A nanobody against a TetR family regulator domain

The target was the C-terminal domain-containing protein of a TetR family transcriptional regulator from Bacillales, and the binder was a 122-residue nanobody.

Target sequence: MLSSQKTSLFRKRMLQILTSTIQKKLDMQGINQGMDKELITQYTASAFVGIVEWWILNNMLHSPQLMAEQAWKLFERNNICC

Starting nanobody: QVQLVESGGGSAQPGGSLRLSCAVSGSSSVVLYMGWFRQAPGKQRELVARIIIFPGLTNYADSVKGRFTISRDNGWNTVYLQSNSLKPEDSAVYYCNVFIYNADDEEDYEYWGQGTQVTVSS

Computed backbone of the complex, before any changes:
């Protein structure tokens, strides 16, 4: 049973950092054209935090290199770079 | 027990370079992000650069974009701040900041380094 305190603190910290970083790097052209910037930001940040949380809670069974490579590709699909 | 080792500070001439380093040791923890903050006398501590270790996403203060580069080693335990084209305005105490998750006790922790002085002569 996950502690609400542990999940909330980790999620809050990571979401704050990710949303601010994604907003600075998000390109609203191409596949994001016509989308709400805030919605894309929250969607992307929440999905990433969920993936990292899942990975950590499952004893990091996938290598850090594989996880980083796949996560980077997901960011690129949303025109988040640099 | 987590230990931070900062190095690379000191004095530089305008236009010069310094490379700051921060290494995390003594833990089986997952480092989530590392970065550098700085504080000049009479000013608030401000973010300089941060890297989200996984997947390597970086963020820079506007004042250092194009001049400073944050990077990590292959082991993800050390980050570097390559500080080029230094200006007197970059003079400050630079602090390493690390956020980790310890899987053994399912807790997260934030650590700050002791600080290292960077001085760029006018």

The site was largely helical, taking in target residues from S8 to K25 and from F48 to F75. Numbering runs sequentially along each chain, not by an antibody scheme, and residues belong to the binder unless marked as the target's. All structures and effects were computed, not measured by experiment. Each variant was built on the template, the best design up to that point, and compared with it.

1. Against the target, the N59T/F99V/Y101L variant was predicted to perform worse than the starting template. N59 in CDR2 had hydrogen-bonded to target K24, while F99 and Y101 in CDR3 had rested on target R13 and I56. The smaller side chains may have fallen short, but no reliable pose emerged to show which mattered.

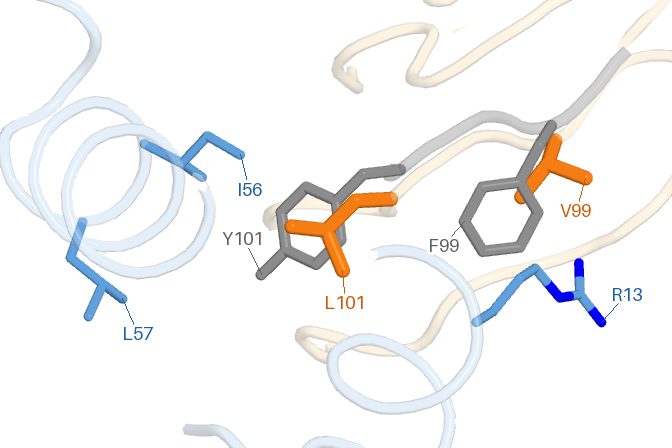
Y101L and F99V near target R13, I56 and L57, with old side chains gray, new ones orange and target residues blue. Dashes in these pictures mark polar contacts in a single prediction; the text counts only contacts that most of the models share.

2. Under I53M and T58K in CDR2, predicted affinity went up, and this variant became the template. Position 53 had no steady target contact before or after. K58 kept the backbone hydrogen bond to target K25 but lost threonine's bond to the target C82 backbone. Elsewhere, F54 traded target A68 for I51, P55 left target W72, and framework W76 reached target W55. The gain may have been indirect, through a reseated loop.

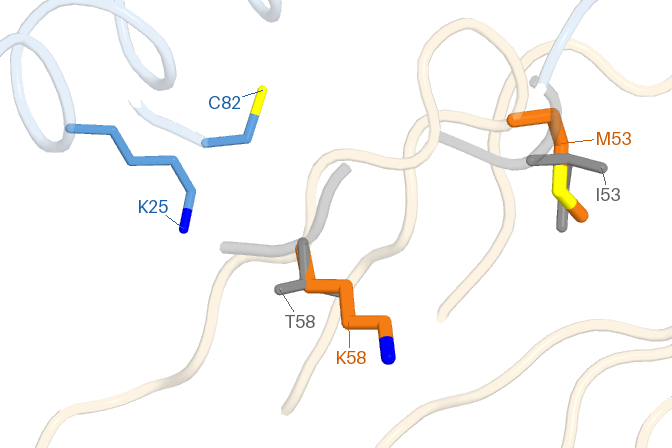
T58K and I53M with target K25 and C82.

3. In this binder, Y33F reduced predicted binding. Y33 in CDR1 had lain against target R13, M14 and I17, and the variant could not be placed with confidence. Only a hydroxyl was removed, which suggested that a polar tip was useful beside the target's arginine.

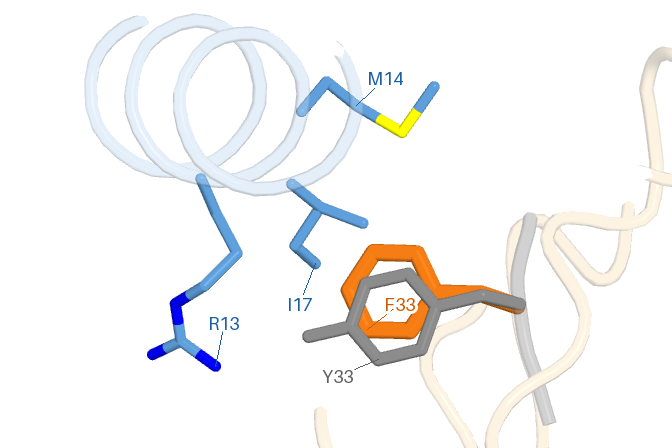
Y33F beside target R13, M14 and I17.

4. The D108A variant was predicted to outperform the template and replaced it. D108 in CDR3 had touched target L9 and F10 and hydrogen-bonded to the F10 backbone. Alanine kept only the packing against F10, but F99 now reached target L9 and Y101 reached target F10. A small, uncharged residue may have let these rings settle closer, outweighing the lost bond.

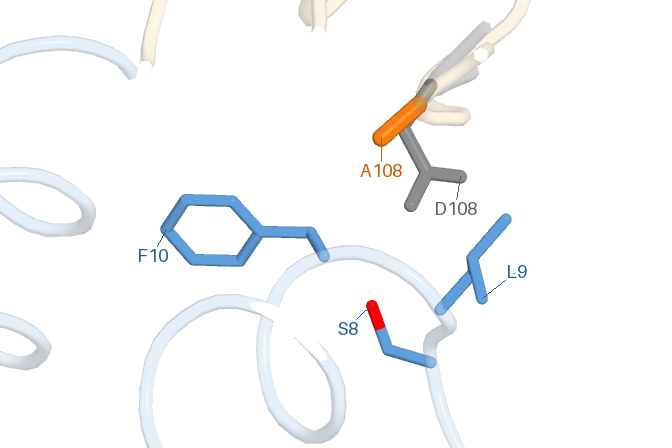
D108A next to target S8, L9 and F10.

5. Under V30T, Y33L and Y101F, predicted affinity fell sharply, and the pose became uncertain. V30 in CDR1 had met target W55 and M60, and Y101 had met target F10 and I56. In this template, Y33 hydrogen-bonded to target R13, which leucine's side chain cannot do. That loss was a plausible cause, though inseparable from the other two substitutions.

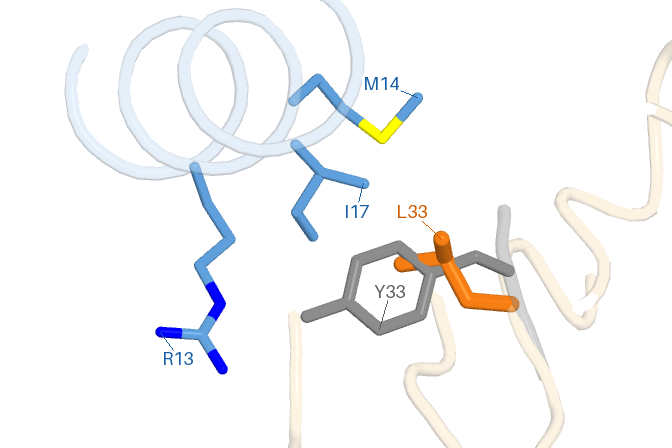
Y33L with target R13, M14 and I17.

6. Together, L32F, Y33F and Y101W reduced modelled binding. F32 in CDR1 added target V52, W55 and I56 to leucine's partners, F10 and M14. However, F33 lost target M14 and the hydrogen bond to R13, and W101 left target F10 for L2 and M60. R50 also came near the like charge of target R13. Broader hydrophobic contact did not ensure a better fit.

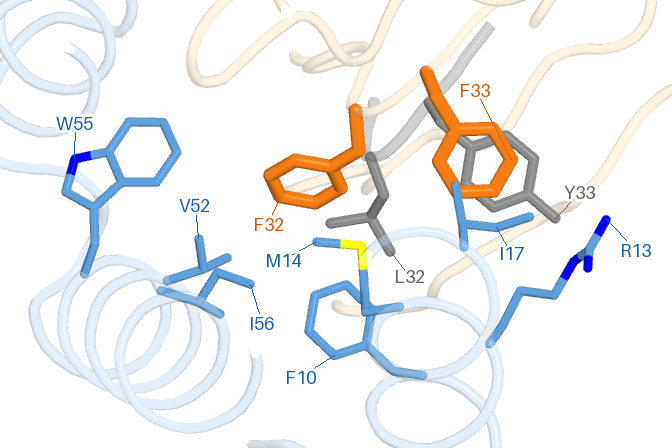
L32F and Y33F among target F10, R13, M14, I17, V52, W55 and I56.

7. The F54M variant was predicted to perform on par with the template and was not kept. F54 in CDR2 sat among target F48, I51, V52, M67 and A71. Methionine gave up F48 and I51, kept the rest and added target W55. This pocket seemed to accept nonpolar bulk, aromatic or not.

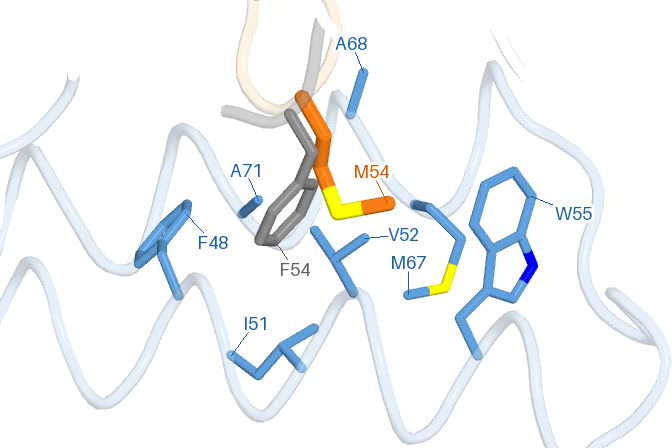
F54M amid target F48, I51, V52, W55, M67, A68 and A71.

8. Under R50E, I52L and E110R, computed affinity dropped steeply, leaving no trustworthy pose. In CDR2, R50 had leaned on target I17, and I52 on target I17, L18 and T21. E110 in CDR3 had formed a salt bridge with target R13. Reversing that charge probably turned attraction into repulsion, although no substitution was tested alone.

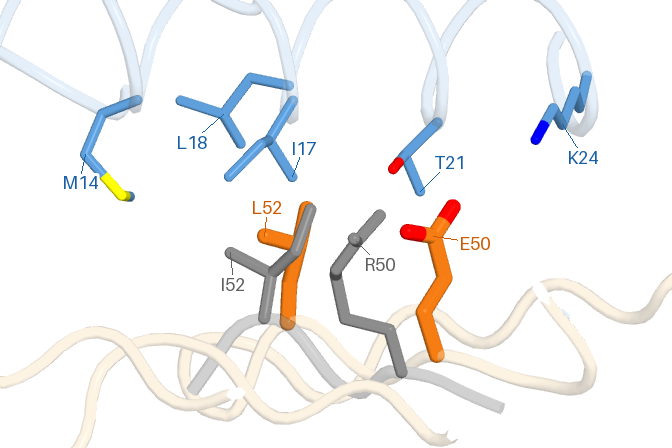
I52L and R50E near target M14, I17, L18, T21 and K24.

9. In this binder, E107D boosted predicted binding and was carried forward. E107 in CDR3 had made no lasting target contact. Aspartate nestled against target S8 and L9 and hydrogen-bonded to the backbone of L9 and F10, while binder L57 picked up target C82. Backbone NH groups at the start of a helix lack their usual partners, and the shorter acid appeared well placed to cap them.

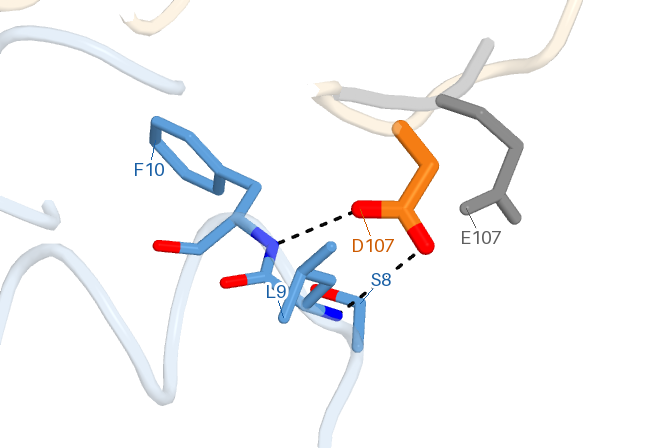
E107D at target S8, L9 and F10.

10. The I52K/L57E/Y101R variant was predicted to perform far worse than the template, and its placement was unresolved. I52 had covered target I17, L18 and T21; L57 in CDR2, target T21, F75 and C82; and Y101, target F10 and I56. Each substitution put a charge on a mostly nonpolar surface, where shedding water was probably costly.

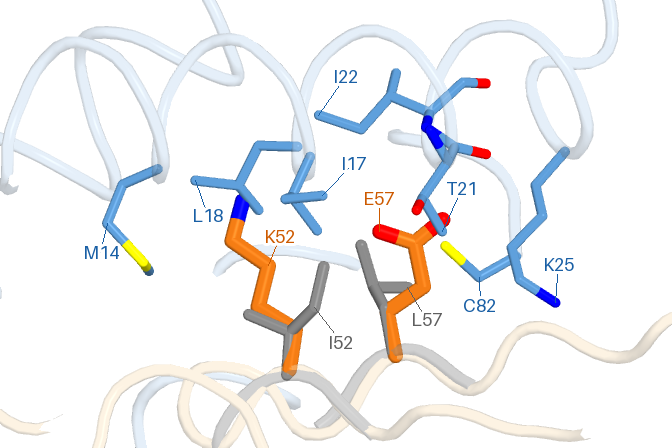
L57E and I52K, laid onto the earlier design's pose, with target M14, I17, L18, T21, I22, K25 and C82.

11. Under A103M, predicted affinity held steady, so the template stayed. Alanine in CDR3 had no regular partner, whereas methionine reached target I56. Meanwhile, D107 lost its hold on target L9 and binder L57 left target C82, so gains and losses may have cancelled.

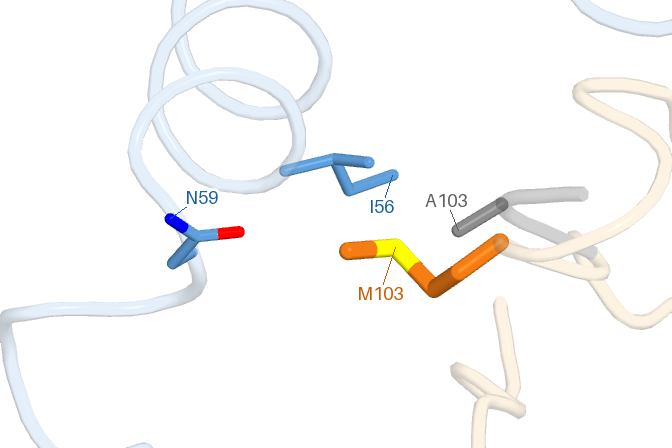
A103M near target I56 and N59.

12. V30P left modelled binding essentially unaltered and was not adopted here. Proline kept valine's contacts with target W55 and M60 and added I56, while binder L57 lost target C82. Either compact nonpolar residue seemed to suit this patch.

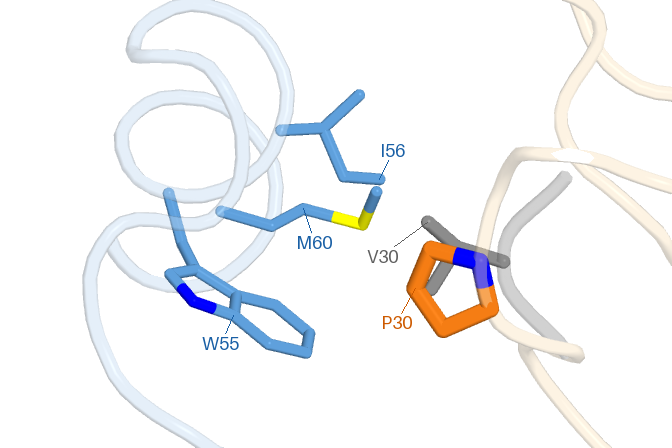
V30P against target W55, I56 and M60.

13. The S29I/A103M variant was predicted to match the template, which remained in place. Position 29 in CDR1 stayed free of steady contact, and M103 found target M60. Y101 and D107 gained target L2 and K6, respectively, but V30 left target W55, and F99 packing and a D107 hydrogen bond to target L9 were lost. Contacts were redistributed without evident benefit.

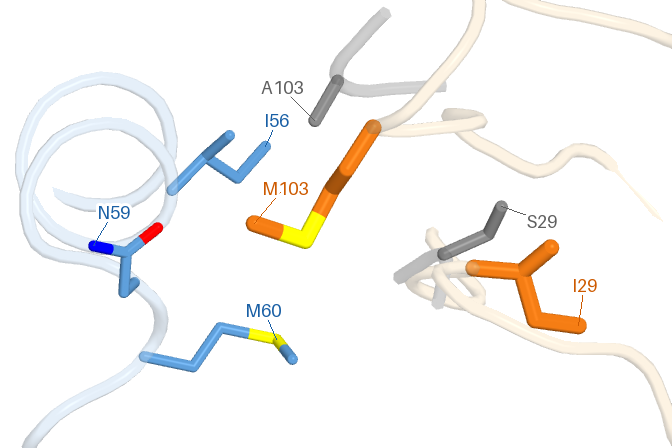
A103M and S29I near target I56, N59 and M60.

14. Under V30P, V31P and A103M, predicted affinity rose, giving a new template. P30 kept target W55 and M60, position 31 still had no steady partner, and M103 met target L57. S29 gained target M60 and L32 gained target V52, while I52 and binder L57 shed target T21 and C82, respectively. Adjacent prolines may have stiffened CDR1 in a useful shape. V30P and A103M had each been neutral alone, pointing to V31P or to the combination.

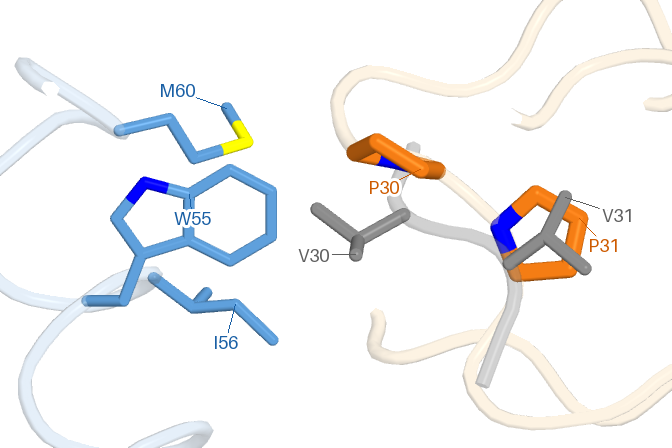
V30P and V31P with target W55, I56 and M60.

15. In this binder, L57Y reduced predicted binding. Leucine had touched target T21 and K25, and tyrosine added target L18, I22, F48 and C82. Yet P30 lost target M60, P55 lost target F75, and framework N74 lost target Q65. The larger ring may have nudged the nanobody off its other supports.

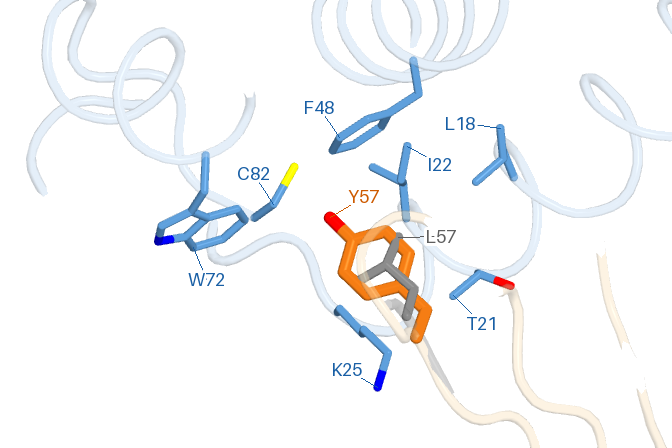
L57Y among target L18, T21, I22, K25, F48, W72 and C82.

16. The I52V/F54H variant was predicted to fare worse than the template. V52 in the binder kept target L18 but lost I17. H54 left target F48, I51, V52 and A71 for W55, P64 and A68, retaining M67 and hydrogen-bonding to the P64 backbone. That bond may not have repaid the lost nonpolar packing, though the two substitutions were not separated.

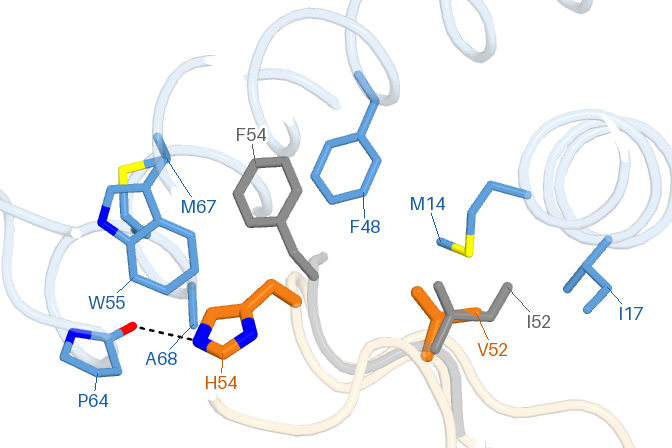
F54H and I52V with target M14, I17, F48, W55, P64, M67 and A68.

17. Under the reversion K58T, computed affinity was about the same, and lysine stayed. Both residues bonded to target K25 through their backbone, which probably made the side chain unimportant. This hinted that I53M had mattered more in variant 2, although the template had changed since.

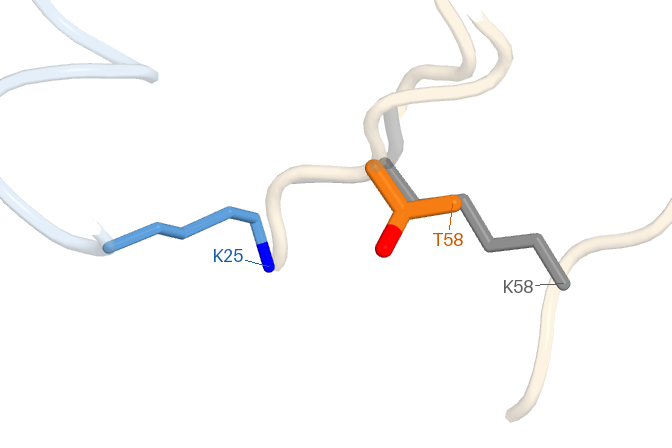
K58T beside target K25.

18. L32M lowered predicted binding. Methionine kept target F10 and M14 but lost V52. In CDR3, F99, M103 and D107 also lost target L9, L57 and S8, respectively, despite small gains in CDR2. Branched leucine may have braced this region better than the flexible chain.

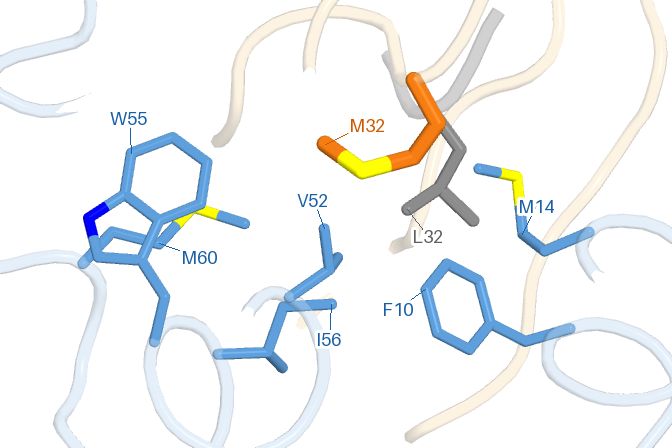
L32M amid target F10, M14, V52, W55, I56 and M60.

19. The S29V variant was predicted to perform level with the template and was not retained. Valine touched target I56 and M60, just as serine had, while neighboring contacts shuffled in both directions. Extra hydrophobicity apparently offered little here.

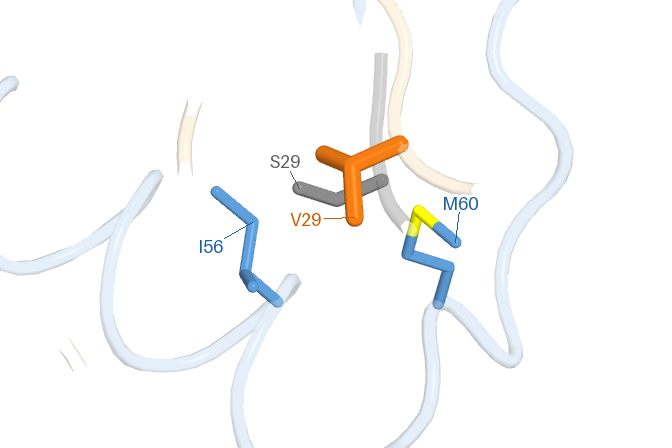
S29V next to target I56 and M60.

The best design overall was variant 14, carrying V30P, V31P, I53M, T58K, A103M, E107D and D108A. It was predicted to bind far better than the starting nanobody, with a confidently modelled interface.

Final nanobody: QVQLVESGGGSAQPGGSLRLSCAVSGSSSPPLYMGWFRQAPGKQRELVARIIMFPGLKNYADSVKGRFTISRDNGWNTVYLQSNSLKPEDSAVYYCNVFIYNMDDEDAYEYWGQGTQVTVSS

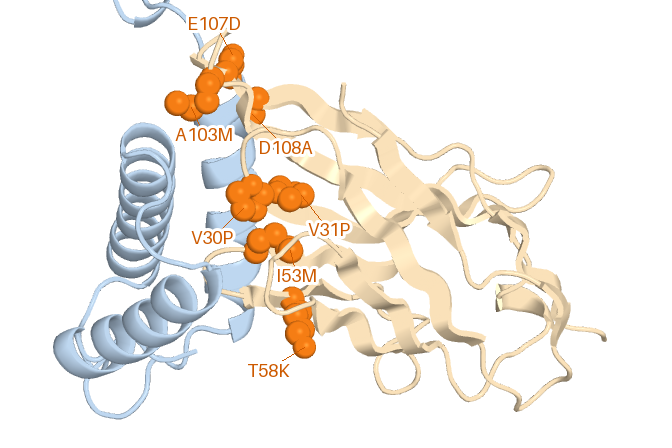
The whole final complex, with the target pale blue, the binder pale orange and side chains that differ from the start as orange spheres.

For this target, the predictions favored a well-fitted nonpolar core. They preferred leucine at 32 against target F10, M14 and V52, and phenylalanine or methionine at 54 in the pocket around target V52, M67 and A71. I52 and L57 covered the helix from target I17 to K25, and W76 lay against target W55, P64 and A68. F99 and Y101 gathered around target F10, though they were changed only in combinations. Prolines at 30 and 31, with M103, suited the region around target W55 to M60.

The favored polar groups were precisely placed: Y33 and E110 at target R13, and D107 at the target L9 and F10 backbone, with a small alanine next door at 108. Positions 29 and 58 tolerated the alternatives tried. The predictions argued against removing the Y33 hydroxyl, enlarging L57 to tyrosine and, on evidence from combined substitutions, reversing the charge at 110 or placing charged or polar groups on the nonpolar patches.